# Side-chain preferences of a minibinder against an antibiotic biosynthesis monooxygenase

An arginine projects from a strand of the antibiotic biosynthesis monooxygenase of Nitrososphaerota, placing a positive charge beside a group of aromatic side chains. A 74-residue minibinder is modelled against this surface, which it meets mainly through its third helix. All structures and binding outcomes described here come from computation rather than experiment.

Target sequence: MFVAIVEIVLKDEKKDDFKTWITDSNKTLSKFDGFVSRRLLESRDGGNRIMVEFKDMESFQKMHSSPEHSKFASEIGQFMAQPPQRNFFQVVAE

Starting binder sequence: SLTDELWAFSEREGIPIGAVAARLGEMVVEGVKSGRIPERNKEALLLEELEAHDRIEQAITRRIFAVEREEERQ

Structure prediction before any mutation:
């Protein structure tokens, strides 16, 4: 399992629109081979993270370099107060 | 660095950076299947390519944010 965690800061007035955008874009993202999940998380203090999980790094890399991902990357900025920050992980226990 | 090389190639050829990165990823997988790249090296090479691509995307995103915020202020 390969995981990307994206730290985001949403514009307050865009939070509901972003939830819709995540739900809609997940329809396209879920068609990629190896897709497991993409979830928008909210902490108790209101901070947000996106957790993306794929079966392996190869399948994530293929999605990450796709035209569909490039389109999503160009769209996501309208919801953000600052550029997203992304970190990659491998699942080592579950 | 691989990041600089991918960026320069993308700009020079007018090829979207995602397509450049996709081809590099395909070459790693093909090299492992053909035996030119040892299986033990596949994970490290794919991670290196992915991180270089992600750094390029972050740099582009920061430029877009800067331009969009300037236009919205005006």
């Amino acid at each position: 399992m390969f995981v990307a965690i994206v730290e985001i800061v949403l514009k307050d007035e865009k939070k509901d629109d972003f939830k819709t955008w995540i739900t809609d874009s997940n329809k396209t993202l879920s068609k990629f081979d190896g897709f497991v999940s993409r979830r928008l998380l909210e902490s108790r203090d209101g901070g947000n993270r996106i957790m993306v999980e794929f079966k392996d790094m190869e399948s994530f890399q293929k999605m990450h370099s796709s035209p569909e991902h490039s389109k999503f990357a160009s769209e996501i900025g309208q919801f953000m107060a600052q550029p997203p920050q992304r970190n990659f992980f491998q699942v080592v226990a579950e | 660095s691989l990041t600089d090389e991918l960026w320069a190639f993308s700009e020079r050829e007018g090829i979207p950076i995602g397509a450049v990165a996709a081809r590099l990823g395909e070459m790693v997988v093909e090299g492992v299947k053909s035996g030119r790249i040892p299986e033990r090296n596949k994970e490290a090479l794919l991670l290196e390519e992915l991180e270089a691509h992600d750094r390029i995307e972050q740099a582009i995103t920061r430029r877009i944010f800067a331009v969009e915020r300037e236009e919205e202020r005006q």

## L50G

Binder Leu50, in the third helix, rests against target Phe2, Phe60, His64 and Phe88. Assuming the binder acquires L50G, the complex is predicted to be less stable. The mutant cannot be placed reliably on the target. Glycine probably leaves the aromatic patch uncovered and loosens the helix, and leucine is retained.

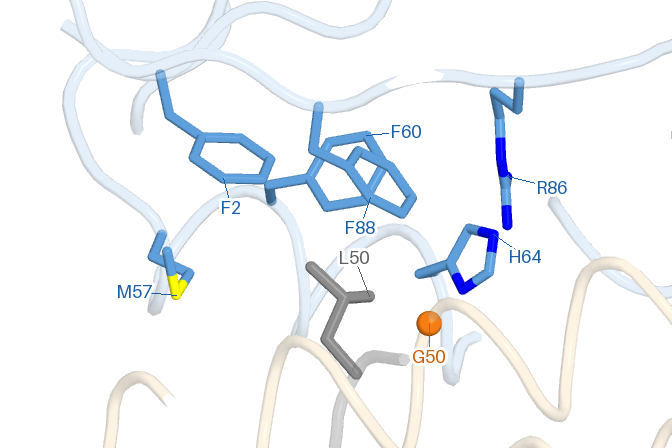
L50G, with the old side chain in gray, the new residue in orange and target residues, including Phe2, Phe60, His64 and Phe88, in blue. In every panel, a dashed line is a polar contact in that particular model; the text counts only contacts that most of the models share.

## E51L

The neighbouring binder residue, Glu51, only grazes target Phe88. The E51L mutant is expected to bind far more tightly than the best design so far. Leu51 packs against Phe88, and a nonpolar side chain plausibly suits that ring better than a carboxylate does. The mutation is carried forward, although binder Val29 loses contact with target Glu58 and binder Glu57 loses its hydrogen bond to target His64.

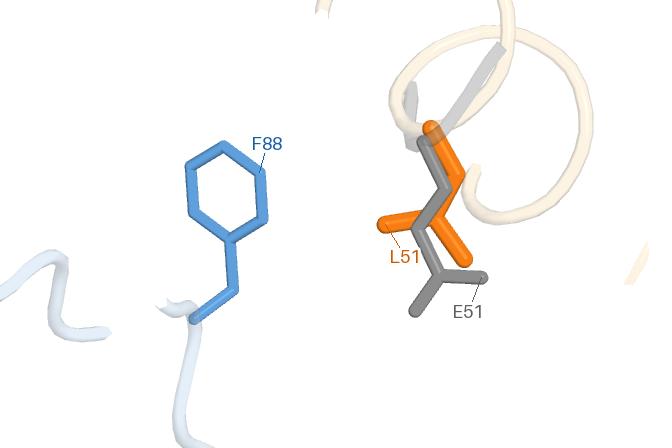
E51L beside target Phe88.

## E43N

Early in the third helix, binder Glu43 lies against target Met57. With E43N, the modelled association seems to improve, and the mutation is kept. Asn43 only brushes Met57, and binder Glu57 loses its hydrogen bond to target His69, so the contacts do not explain the gain.

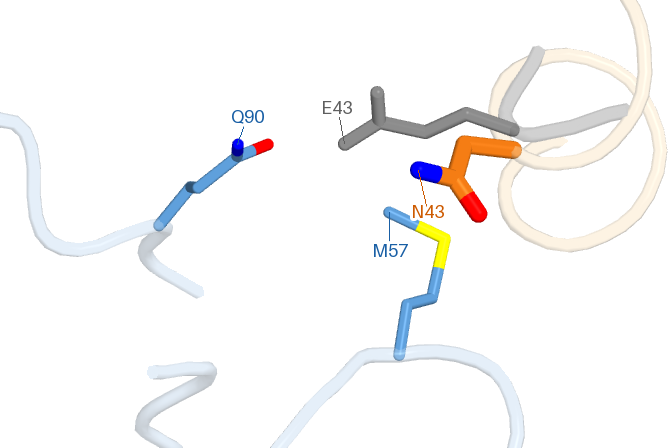
E43N with target Met57 and Gln90.

## E68R

Binder Glu68, toward the other end of the helix, has no consistent partner on the target. E68R improves predicted binding and joins the design. Arg68 donates a hydrogen bond to the backbone of target Gly77. It also comes close to the positive charge of target Lys11, but the new bond apparently outweighs any repulsion.

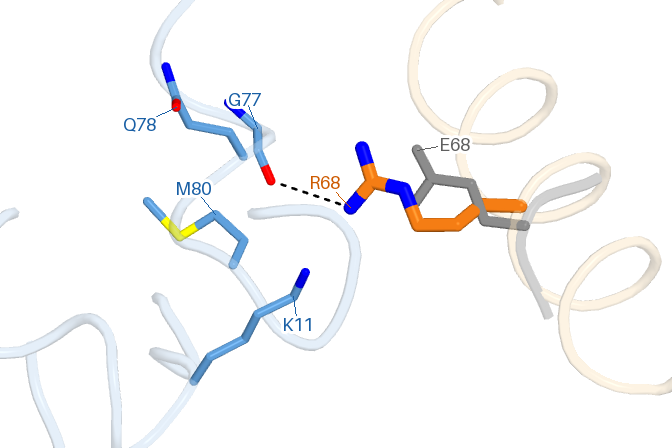
E68R with target Lys11, Gly77, Gln78 and Met80.

## F65I

Binder Phe65 spreads across target Gly77, Met80, Ala81, Gln82 and Pro83. With F65I, the binder likely ranks alongside the best design so far in predicted affinity. Ile65 reaches only Gln82 and Pro83, and binder His53 parts from target Ser65. Gains elsewhere may compensate: binder Asp54 packs against target Arg86, while binder Glu57 and Gln58 hydrogen-bond to target His69 and the Pro84 backbone, respectively. Phenylalanine stays.

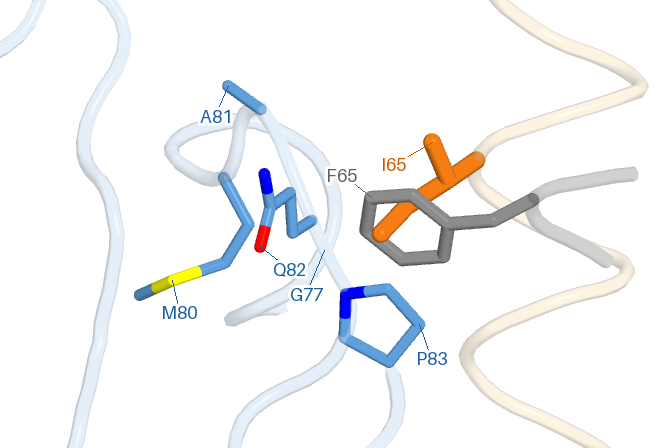
F65I with target Gly77 and Met80 through Pro83.

## L50R

Binder Leu50 sits among target Phe2, Phe60, His64 and Phe88. If L50R is applied, computed binding goes down sharply, and the mutation is dropped. No dependable bound arrangement emerges. Burying a long, charged side chain among these rings is probably costly, and together with the glycine mutant this suggests a need for nonpolar bulk.

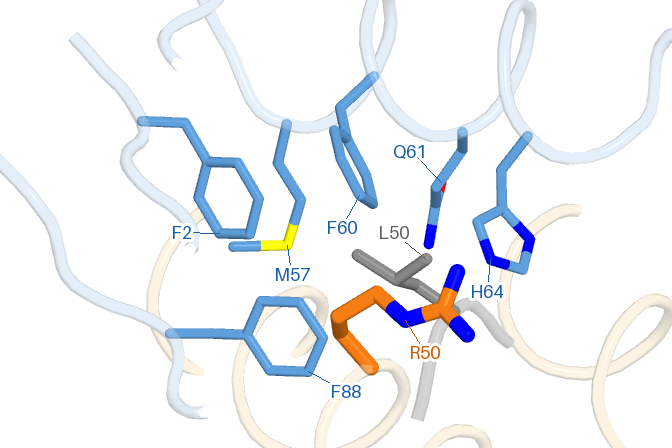
L50R among target Phe2, Phe60, His64 and Phe88.

## L46P

One helical turn earlier, binder Leu46 contacts target Met57 and Glu58. Assuming the binder acquires L46P, the complex is expected to be much less stable. The mutant has no well-defined position on the target. Proline lacks the amide hydrogen that a helical backbone uses for hydrogen bonding, so it likely distorts the helix as well as removing leucine's packing. Leu46 remains.

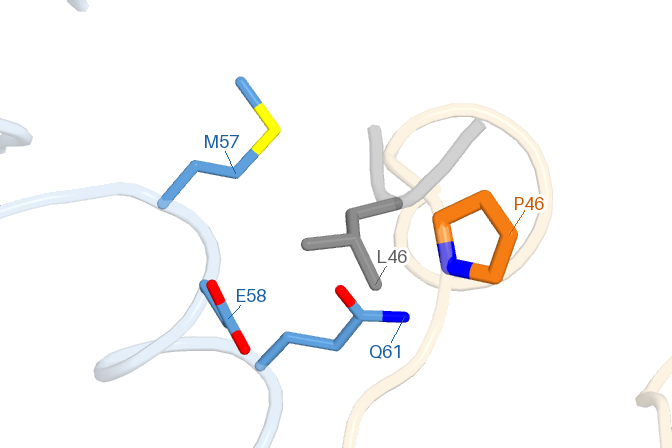
L46P opposite target Met57, Glu58 and Gln61.

## L47P

Binder Leu47 also leans on target Met57. The L47P mutant should, by prediction, bind far less tightly than the best design so far, and it is set aside. Its placement on the target is uncertain. Helix disruption is again a likely cause, although it cannot be separated from the loss of the leucine contact.

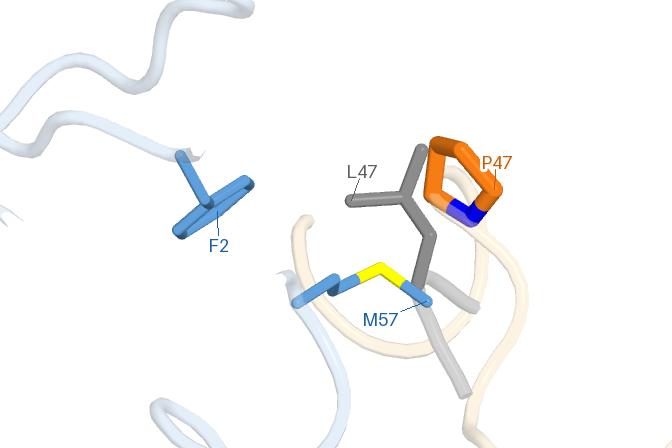
L47P near target Phe2 and Met57.

## N43I

In the best design so far, binder Asn43 rests against target Met57. With N43I, the modelled association seems to deteriorate severely. No trustworthy complex is available to show why. Since glutamate and asparagine are both accommodated, this position may need a polar side chain or have little room for branching next to the backbone. Asparagine is retained.

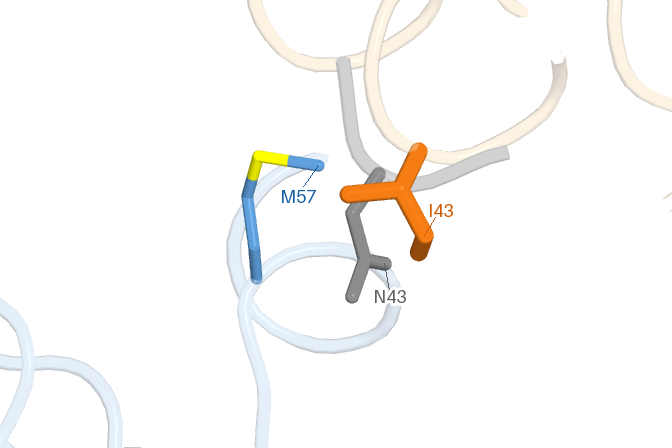
N43I beside target Met57.

## E49I

Binder Glu49 hydrogen-bonds to target Gln61 and packs against it. E49I improves computed binding and is carried forward. Ile49 makes only glancing contact with Gln61, so direct contacts do not account for the result. One possibility is that the hydrogen bond does not repay the cost of stripping water from a carboxylate.

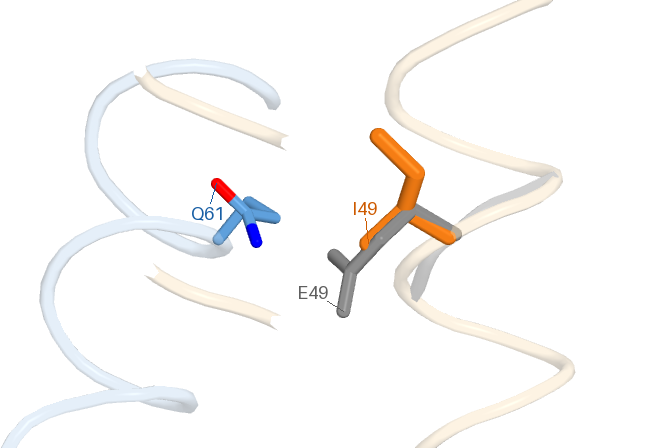
E49I beside target Gln61.

## D54S

Midway along the third helix, binder Asp54 forms a salt bridge with target Arg86 and touches target Phe88. With D54S, the binder is predicted to rank level with the best design so far. Ser54 hydrogen-bonds to Arg86 and still meets Phe88, suggesting that a neutral polar partner is enough here. The design keeps aspartate.

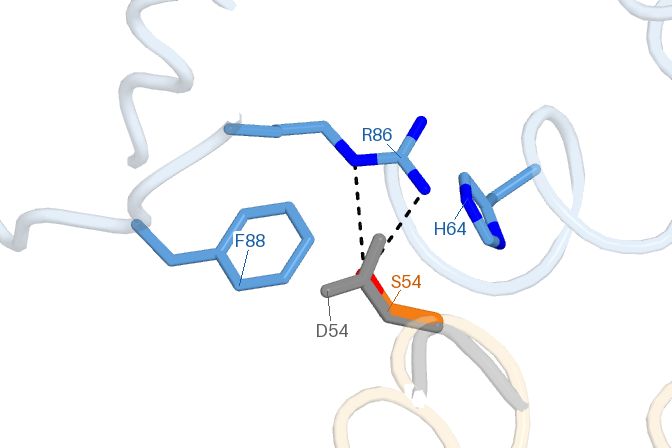
D54S with target His64, Arg86 and Phe88.

## R62K

Binder Arg62 lies against target Pro83. If R62K is applied, predicted binding stays essentially flat. Lys62 preserves the contact, and binder Gln58 gains a hydrogen bond to the backbone of target Pro84. Either side chain can presumably offer its aliphatic stem to the proline ring. Arginine stays in place.

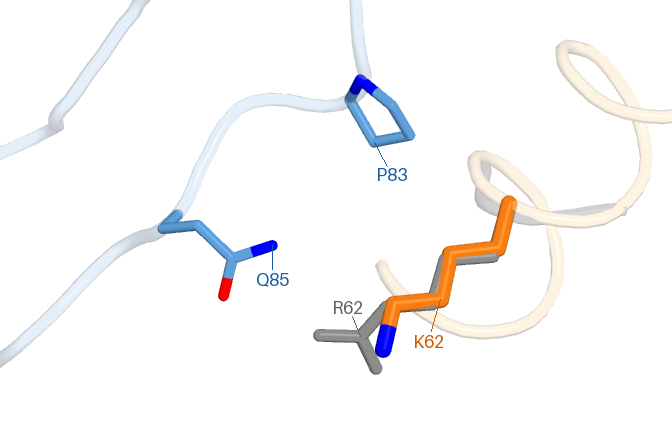
R62K near target Pro83 and Gln85.

## R68T

Binder Arg68 hydrogen-bonds to the backbone of target Gly77, close to target Lys11. Assuming the binder acquires R68T, the modelled complex is less stable. Thr68 makes no lasting contact, and binder Thr61 loses its packing against target Pro83. Like glutamate, threonine seems unable to supply a hydrogen-bond donor at this distance, and arginine is kept.

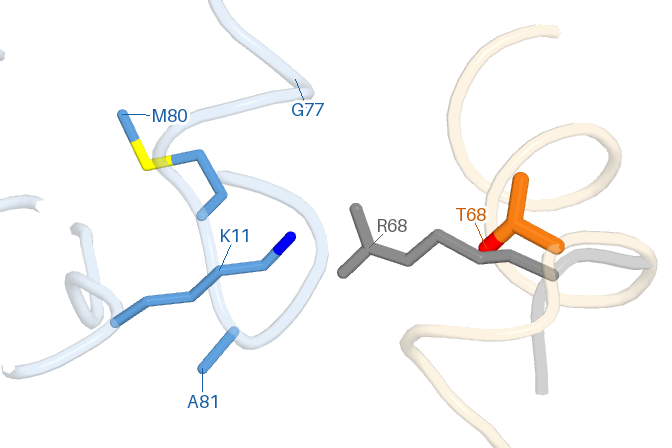
R68T with target Lys11, Gly77, Met80 and Ala81.

## F65Y

Binder Phe65 now covers target Gly77, Met80, Gln82 and Pro83. The F65Y mutant is expected to bind about as well as the best design so far. Tyr65 retains these partners except Gly77. Phenylalanine, isoleucine and tyrosine all reach Gln82 and Pro83, which may be the packing that matters. The mutation is not adopted.

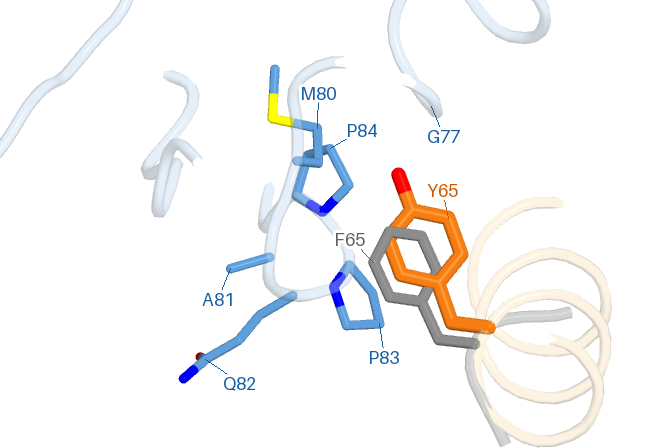
F65Y with target Gly77 and Met80 through Pro84.

## G18Q

In the binder's second helix, Gly18 scarcely reaches target Ser65. With G18Q, the predicted association seems to hold. Gln18 packs against target Ser65 and Ser70, but ordering a flexible polar side chain may cost as much as these contacts return. Glycine remains.

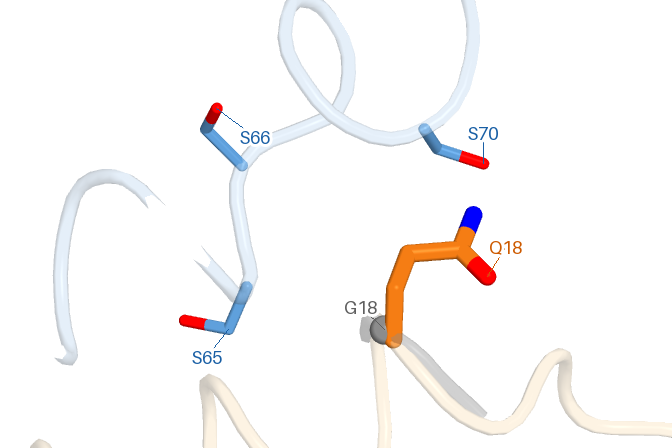
G18Q near target Ser65, Ser66 and Ser70.

## A21L

Binder Ala21, also in the second helix, hydrogen-bonds through its backbone to target Gln61. A21L weakens predicted binding and is not kept. Leu21 preserves the bond, and binder Ile49 gains packing against Gln61, leaving the decline unexplained by contacts. The larger side chain may crowd a closely approaching backbone.

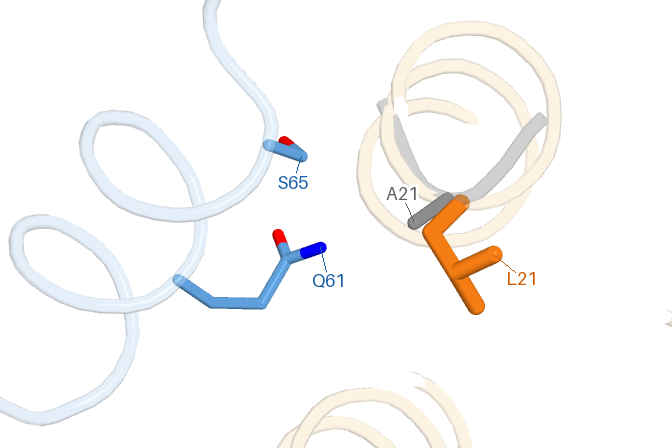
A21L with target Gln61 and Ser65.

## The design combining E43N, E49I, E51L and E68R

The best design overall carries E43N, E49I, E51L and E68R. It ranks far above the starting binder in predicted binding, and its interface is modelled with confidence.

Final binder sequence: SLTDELWAFSEREGIPIGAVAARLGEMVVEGVKSGRIPERNKNALLLEILLAHDRIEQAITRRIFAVRREEERQ

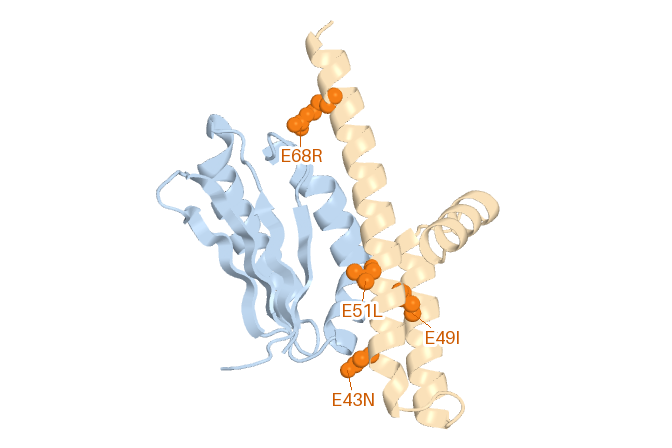
The whole final complex, with the target in pale blue, the binder in pale orange and the side chains that differ from the start as orange spheres.

## What the target wants from a binder

The predictions favor an unbroken helix with a leucine-rich face. Binder Leu50 covers the target's aromatic patch, Leu51 extends that cover over target Phe88, and binder Leu46 and Leu47 meet target Met57. Nearby, the binder fares better with asparagine at 43 and isoleucine at 49 than with glutamate at either.

Polar contacts occupy the middle of the helix. Binder Asp54 and Glu57 pair with target Arg86, although serine serves about equally at 54, and binder His53 and Glu57 engage target His64. Farther along, binder positions 61, 62 and 65 gather around target Pro83, with arginine or lysine accepted at 62 and phenylalanine, tyrosine or isoleucine at 65. Position 68 favors a long hydrogen-bond donor, here arginine, that reaches the backbone of target Gly77.

The predictions disfavor glycine or arginine at binder position 50, proline at 46 or 47, isoleucine at 43, glutamate or threonine at 68, and leucine in place of the small alanine at 21.